Interviewer: What is the target, and where does the binder sit?

Designer: It is an (S)-ureidoglycine aminohydrolase cupin domain-containing protein. The site spans several strands and neighbouring loops, and a helical minibinder of 79 residues is modelled against it. All structures and binding outcomes here are computational estimates, with none measured.

Interviewer: The target sequence is: MSAISVAGQGPTQSERTVDFPRPDRLVKGNPERHTCSLYEHPNMDCGIWQCEVGAWNIVFAPNKQEFFTVIEGHVRIHHKHSNIMIEVGPGEAGIIPPGFEGTFEVVEAVKKYYVNVAV

The starting binder, our first reference, is: QSPFDELIRRLRARPKYSARMRQLVGEIIRYIERNPNAADRDVIAELLFMLETAENIPYDEYLELKSLLEAIRARVEAQ

Folding the sequences together gives this model.
């Protein structure tokens, strides 16, 4: 049985997890991260993510990318080897491309919907 | 016997992984199964790369898998 799903009204909270950034990648704070997984497929997963103020280094595999849209709060994504920085706030979306290296910064506690795609 | 047979058994036996870790576990198992003739040192290097480039893995789950993979790497490198 297949049905169209509504993000944000998910059928259960049993897939909710809480974690923190790896200590060796931590840049600022020690933000608590909450993940509510809503859909899983070998090549794609999506859900709702919330995070406290803080920052940590990220490294994306060359076959991975993430689309996300910010519902509440504010994030900055910094490139590792340049002065390029992208801000994403409520009602805006961001794309973290394959192979990206940089820093994910939560400027104001964030709620985002995300889709990770592996090809 | 391949050192990866025990790894696969352990990964399949733990049903309470986070969603992100389940994704990673699936990728790891598929990689091993699709590369049966690859050299052990090449396989373990790729698995460690996959772990280190997986985002939002809960730290306790990261440490568990890291420990398993590092033990395999040490065995392979001692050969």
């Amino acid at each position: 049985m297949s049905a169209i799903s509504v993000a944000g009204q998910g059928p259960t909270q049993s897939e909710r997890t809480v974690d923190f950034p790896r200590p060796d990648r931590l840049v600022k704070g020690n933000p608590e991260r909450h993940t509510c997984s809503l859909y899983e497929h070998p090549n794609m997963d999506c859900g709702i993510w919330q995070c406290e103020v803080g920052a940590w280094n990220i490294v994306f595999a060359p076959n991975k990318q993430e689309f996300f849209t910010v519902i509440e709060g504010h994030v900055r994504i910094h490139h590792k080897h340049s002065n390029i920085m992208i801000e994403v706030g409520p009602g805006e979306a961001g794309i973290i491309p394959p192979g990206f290296e940089g820093t994910f910064e939560v400027v104001e506690a964030v709620k985002k919907y995300y889709v990770n795609v592996a090809v | 016997q391949s050192p990866f047979d025990e790894l696969i058994r352990r990964l399949r036996a733990r049903p309470k992984y986070s969603a992100r870790m389940r994704q990673l576990v699936g990728e790891i198992i598929r990689y091993i199964e699709r590369n049966p003739n690859a050299a052990d040192r090449d396989v373990i290097a790729e698995l460690l790369f996959m772990l280190e480039t997986a985002e939002n893995i809960p730290y306790d789950e990261y440490l568990e898998l890291k420990s398993l993979l590092e033990a395999i790497r040490a065995r392979v490198e001692a050969q």

Each candidate is made from and compared with the reference, the best design so far. What does Arg22Lys do?

Designer: Binder Arg22, in helix 2, forms salt bridges with target Glu15 and Glu40. With lysine, predicted binding is greatly reduced, and no reliable pose emerges. The charge is retained, so arginine's reach and broad guanidinium group probably matter.

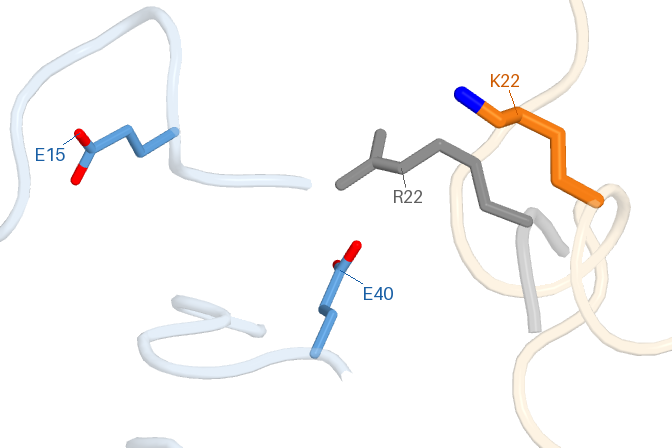
Arg22Lys is shown with the old side chain gray, the new one orange, and target Glu15 and Glu40 blue. Throughout, dashed lines are the polar contacts of just the one model drawn; the text goes by what most predictions agree on, which may be fewer bonds.

Interviewer: What about Ala19Tyr with Thr53Tyr?

Designer: Ala19 in helix 2 grazes target Ser37 and Glu40, while Thr53 in helix 3 rests against target Ala61. The modelled interface deteriorates sharply, leaving the binder's placement uncertain. Either ring might be too bulky.

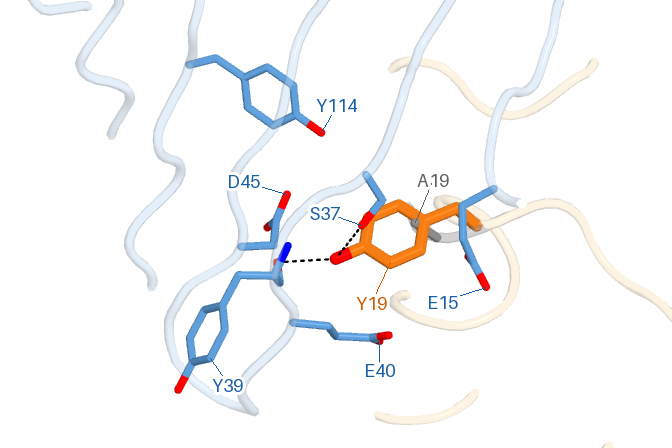
Ala19Tyr appears near target Ser37, Tyr39 and Glu40.

Interviewer: And Glu55Asp with Tyr59Asp?

Designer: Loop residue Glu55 pairs with target Arg25, touches target Ile58 and Phe60, and hydrogen-bonds to the target's Val59 backbone. Tyr59 in helix 4 lies against target Arg22 and Pro23. Predicted binding is much reduced, without a dependable pose. Aspartate may be too short at either position.

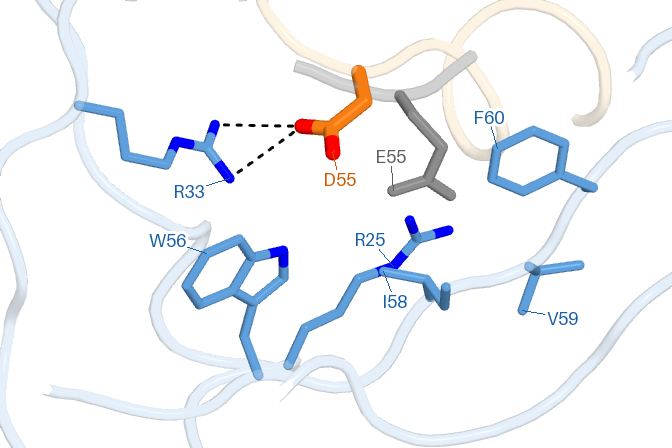
Glu55Asp is drawn with target Arg25, Ile58, Val59 and Phe60.

Interviewer: How does Tyr59Glu fare alone?

Designer: It replaces the ring lying on target Arg22 and Pro23, and predicted binding is reduced. No pose is convincing, but the result suggests that an opposite charge near that arginine cannot replace aromatic packing.

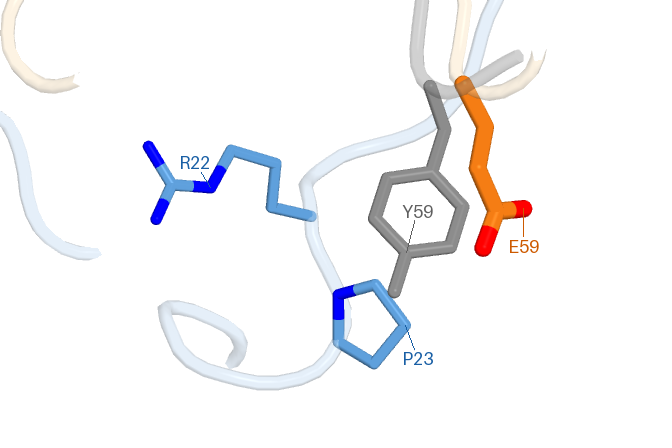
Tyr59Glu sits beside target Arg22 and Pro23.

Interviewer: What happens with Thr53Asp?

Designer: Threonine's contact is target Ala61. The modelled interface deteriorates severely, and the binder cannot be placed confidently. A charge is probably costly against this nonpolar patch.

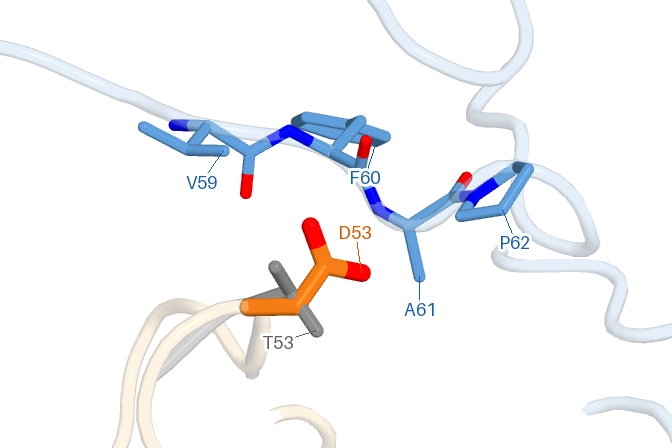
Thr53Asp is laid onto the reference pose near target Phe60 and Ala61.

Interviewer: And Glu52Asn?

Designer: Glu52 in helix 3 makes a salt bridge with target Arg22 and a backbone hydrogen bond with target Arg25. Predicted binding is essentially unchanged. Asparagine hydrogen-bonds to both arginines, which may offset the lost charge. The reference keeps glutamate.

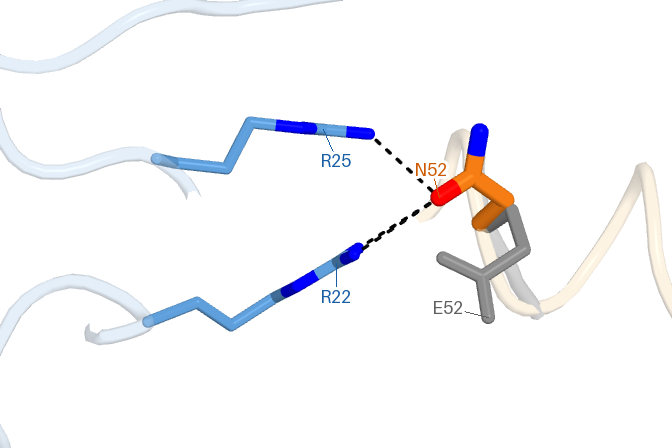
Glu52Asn appears with target Arg22 and Arg25.

Interviewer: What does Gln23Ile do?

Designer: Gln23 in helix 2 hydrogen-bonds to the target's His41 backbone and touches target Asp45. The modelled interface improves. Isoleucine gives up that bond but packs against target Glu40 and Asp45, plausibly fitting the carbon portions of their side chains. This candidate becomes the reference.

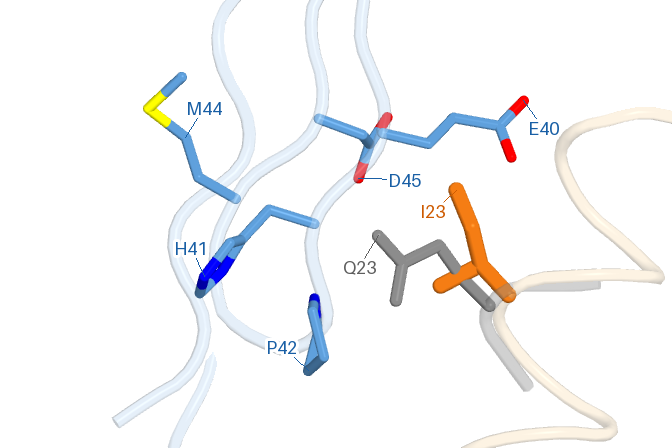
Gln23Ile is shown among target Glu40, His41 and Asp45.

Interviewer: How about Phe49Ala with Glu55Ser?

Designer: Phe49 in helix 3 covers target Ala61 and Pro62, and Glu55 meets target Arg25 and Ile58 through Phe60. Predicted binding stays about level, so neither substitution is kept. Alanine has no stable contact and serine only brushes target Phe60, but binder Glu52 gains a salt bridge with target Arg25, perhaps compensating.

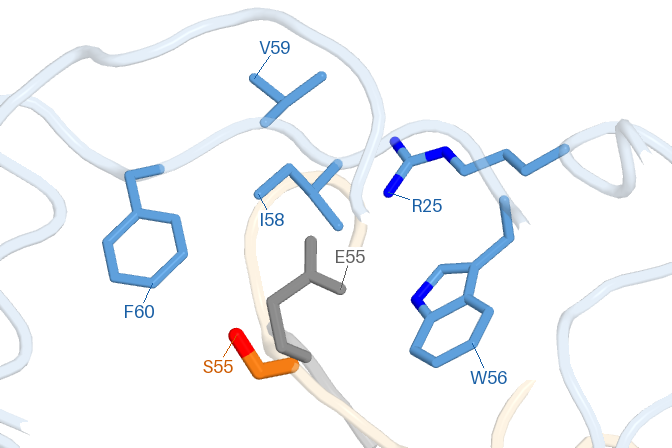
Glu55Ser is drawn near target Arg25, Val59 and Phe60.

Interviewer: And Arg30Leu?

Designer: Arg30 in helix 2 leans on target Pro42. Here the modelled interface deteriorates. Leucine makes no lasting contact, and binder Phe49 loses touch with target Ala61. Arginine's length seems useful for reaching the proline.

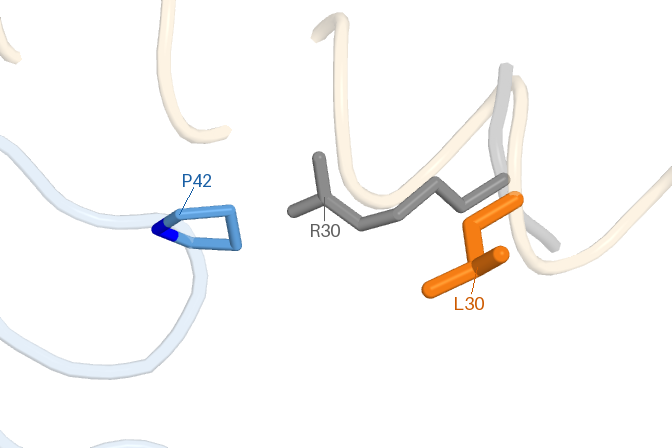
Arg30Leu appears with target Pro42.

Interviewer: What comes of Arg20His with Glu55Gln?

Designer: Arg20 in helix 2 forms a salt bridge with target Asp45, as Glu55 does with target Arg25 alongside its strand contacts. Predicted binding is greatly improved. His20 hydrogen-bonds to target Thr35 and packs against it and target Tyr114. Gln55 retains the contacts with the target's Val59 backbone and Phe60. The histidine ring may fit these strands more snugly, though neither substitution can be credited separately. Both join Ile23 in the new reference.

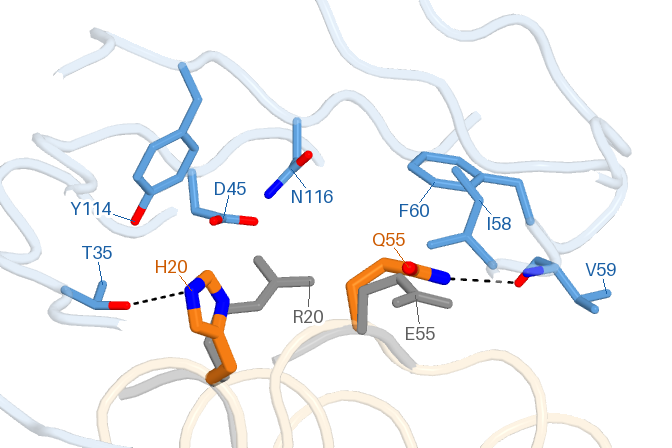
Arg20His and Glu55Gln are shown with target Thr35, Asp45, Val59, Phe60 and Tyr114.

Interviewer: What about Ala19Gln?

Designer: Ala19 now lightly touches target Thr17, Thr35, Ser37 and Glu40. The modelled interface deteriorates greatly. Glutamine packs against target Ser37, while binder Thr53 gains contact with target Phe60 and binder Asn56 hydrogen-bonds to target Trp49. However, binder His20 loses its bond to target Thr35, and Asn56 its packing on target Arg33. The extra bulk probably shifts the binder.

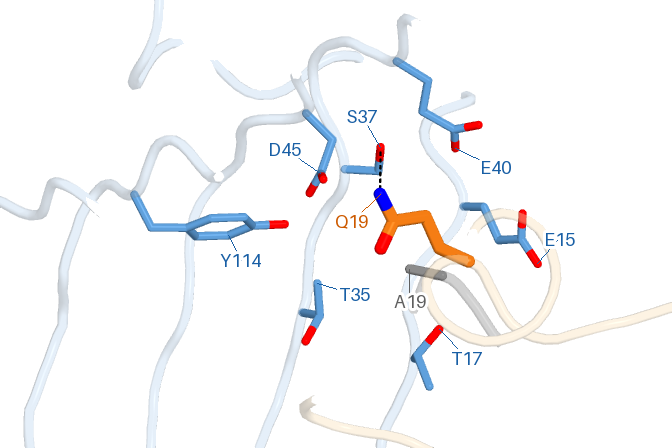
Ala19Gln sits among target Thr17, Thr35, Ser37 and Glu40.

Interviewer: And Thr53Gln with Asn56Ser?

Designer: Thr53 touches target Ala61, and loop residue Asn56 both hydrogen-bonds to and packs against target Arg33. Predicted binding is sharply reduced, with no trustworthy pose. Glutamine may crowd its site, serine may fall short, or both.

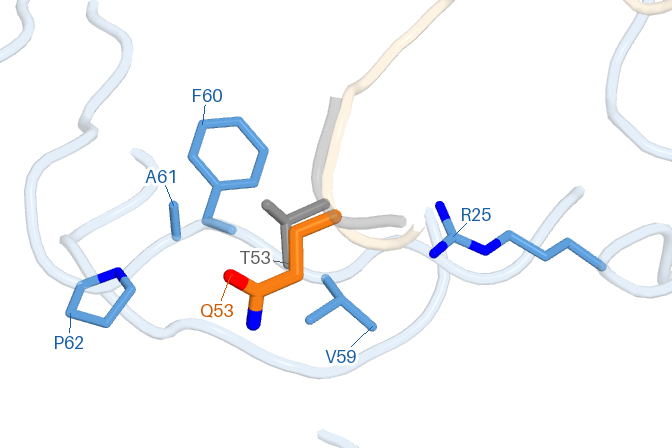
Thr53Gln is drawn beside target Val59, Phe60 and Ala61.

Interviewer: How does Thr53Leu fare?

Designer: It swaps the threonine on target Ala61 for a larger, nonpolar residue, and predicted binding is reduced. Leucine reaches target Val59 as well as Ala61, but binder Phe49 loses that alanine, which suggests crowding.

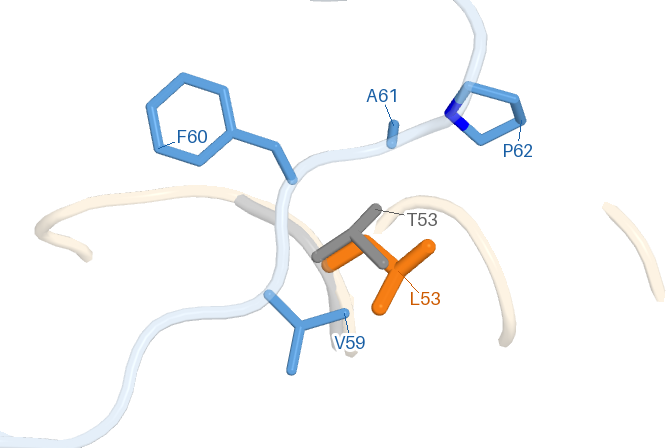
Thr53Leu appears beside target Val59 through Pro62.

Interviewer: What does Phe49Asp do?

Designer: It removes the ring covering target Ala61 and Pro62. Predicted binding is about unchanged, although aspartate finds no steady partner. That packing appears dispensable, consistent with the earlier candidate carrying alanine here. The reference stays.

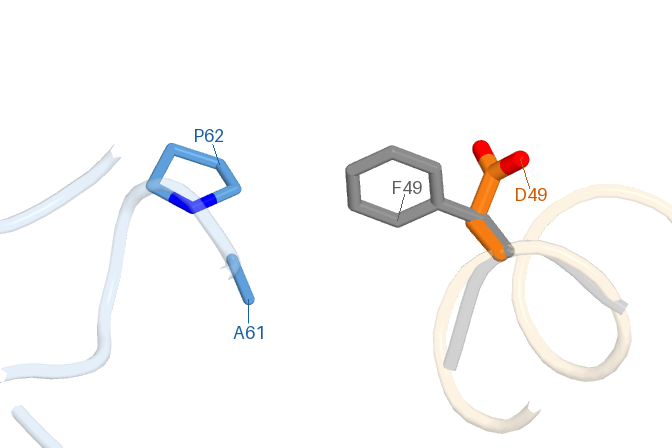
Phe49Asp is shown with target Ala61 and Pro62.

Interviewer: And Tyr62Gln?

Designer: Tyr62 in helix 4 lies against target Arg22 and hydrogen-bonds to it. The modelled interface deteriorates. Glutamine scarcely reaches the arginine, so tyrosine's combination of ring and hydroxyl likely matters.

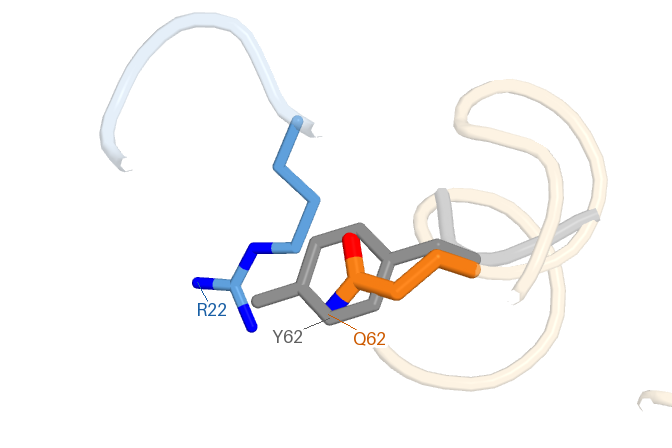
Tyr62Gln sits near target Arg22.

Interviewer: What about Glu27Phe with Glu52Gln?

Designer: Glu27 in helix 2 forms a salt bridge with target Lys64, and Glu52 now bridges target Arg22 and Arg25. Predicted binding is heavily reduced. Phenylalanine packs against target Lys64 and Ala118, glutamine hydrogen-bonds with both arginine residues, and binder Phe49 slips off target Ala61. The lost salt bridges are a plausible cause. Since neutral asparagine is tolerated at 52, suspicion falls more on 27, but that substitution is not isolated.

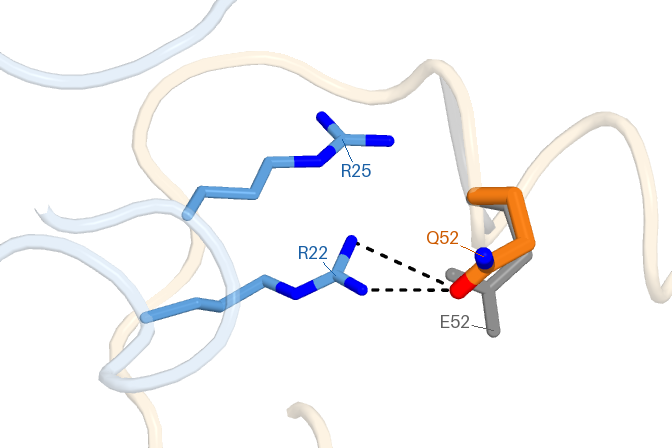
Glu52Gln is drawn with target Arg22 and Arg25.

Interviewer: How about Thr53Ile?

Designer: This keeps threonine's branched shape beside target Ala61 but drops its hydroxyl. The modelled interface deteriorates severely. Like leucine, isoleucine touches target Val59 and Ala61 while binder Phe49 loses the latter. Binder Glu52 also gains a backbone hydrogen bond with target Arg22. Crowding is again plausible, though the contacts do not explain why this fares worse than leucine.

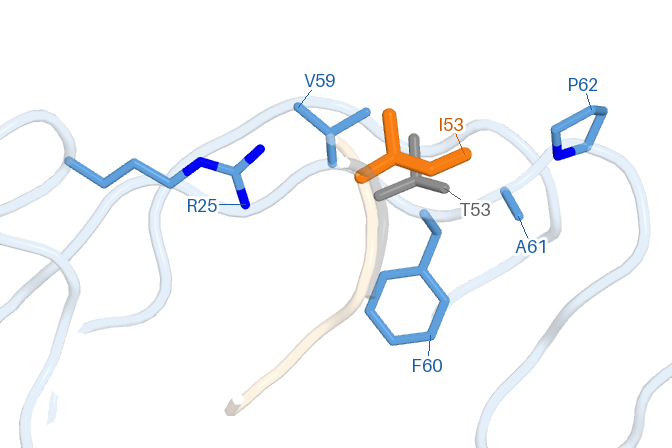
Thr53Ile appears near target Val59, Phe60 and Ala61.

Interviewer: And Asn56Gly?

Designer: Asn56 holds target Arg33 through packing and a hydrogen bond. With glycine, predicted binding is greatly reduced. Only glancing contacts with target Asp19 and Arg33 remain, and the loop may also become too flexible.

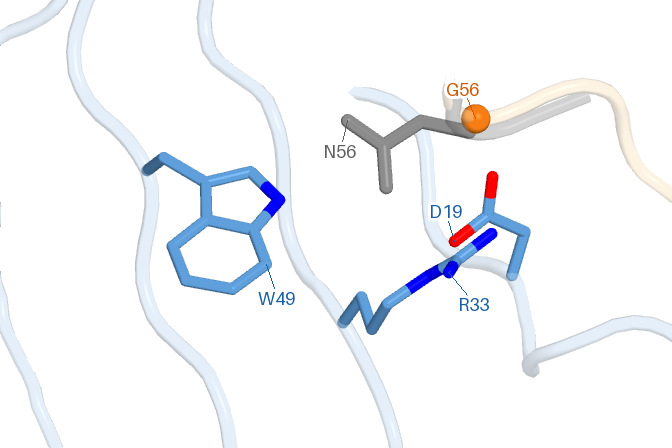
Asn56Gly is shown with target Asp19, Arg33 and Trp49.

Interviewer: Which candidate ranks best overall?

Designer: The one carrying Arg20His, Gln23Ile and Glu55Gln. Its interface is confidently modelled, and predicted binding is greatly improved over the start. Its sequence is: QSPFDELIRRLRARPKYSAHMRILVGEIIRYIERNPNAADRDVIAELLFMLETAQNIPYDEYLELKSLLEAIRARVEAQ

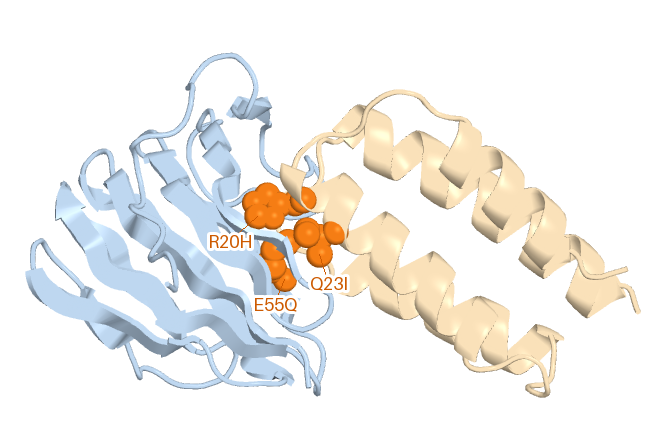
The whole final complex shows the target pale blue and the binder pale orange, with the Arg20His, Gln23Ile and Glu55Gln side chains as orange spheres.

Interviewer: So what does this target want from a binder?

Designer: Along helix 2, the predictions favor small Ala19, nonpolar Ile23 against target Glu40 and Asp45, and His20 on target Thr35 and Tyr114, the last supported only together with binder Gln55 at the target's Val59 backbone. They also favor long arginines at binder positions 22 and 30, reaching target Glu40 and Pro42 respectively, and probably an acid at 27 facing target Lys64.

Further along the binder, they favor small, uncharged Thr53 at target Ala61, Asn56 hydrogen-bonding to target Arg33, and aromatic Tyr59 and Tyr62 around target Arg22. Binder position 49 is permissive, and 52 accepts asparagine. They argue against bulk at 19, larger or acidic residues at 53, shorter side chains at 22, 30 or 56, and the loss of either tyrosine ring.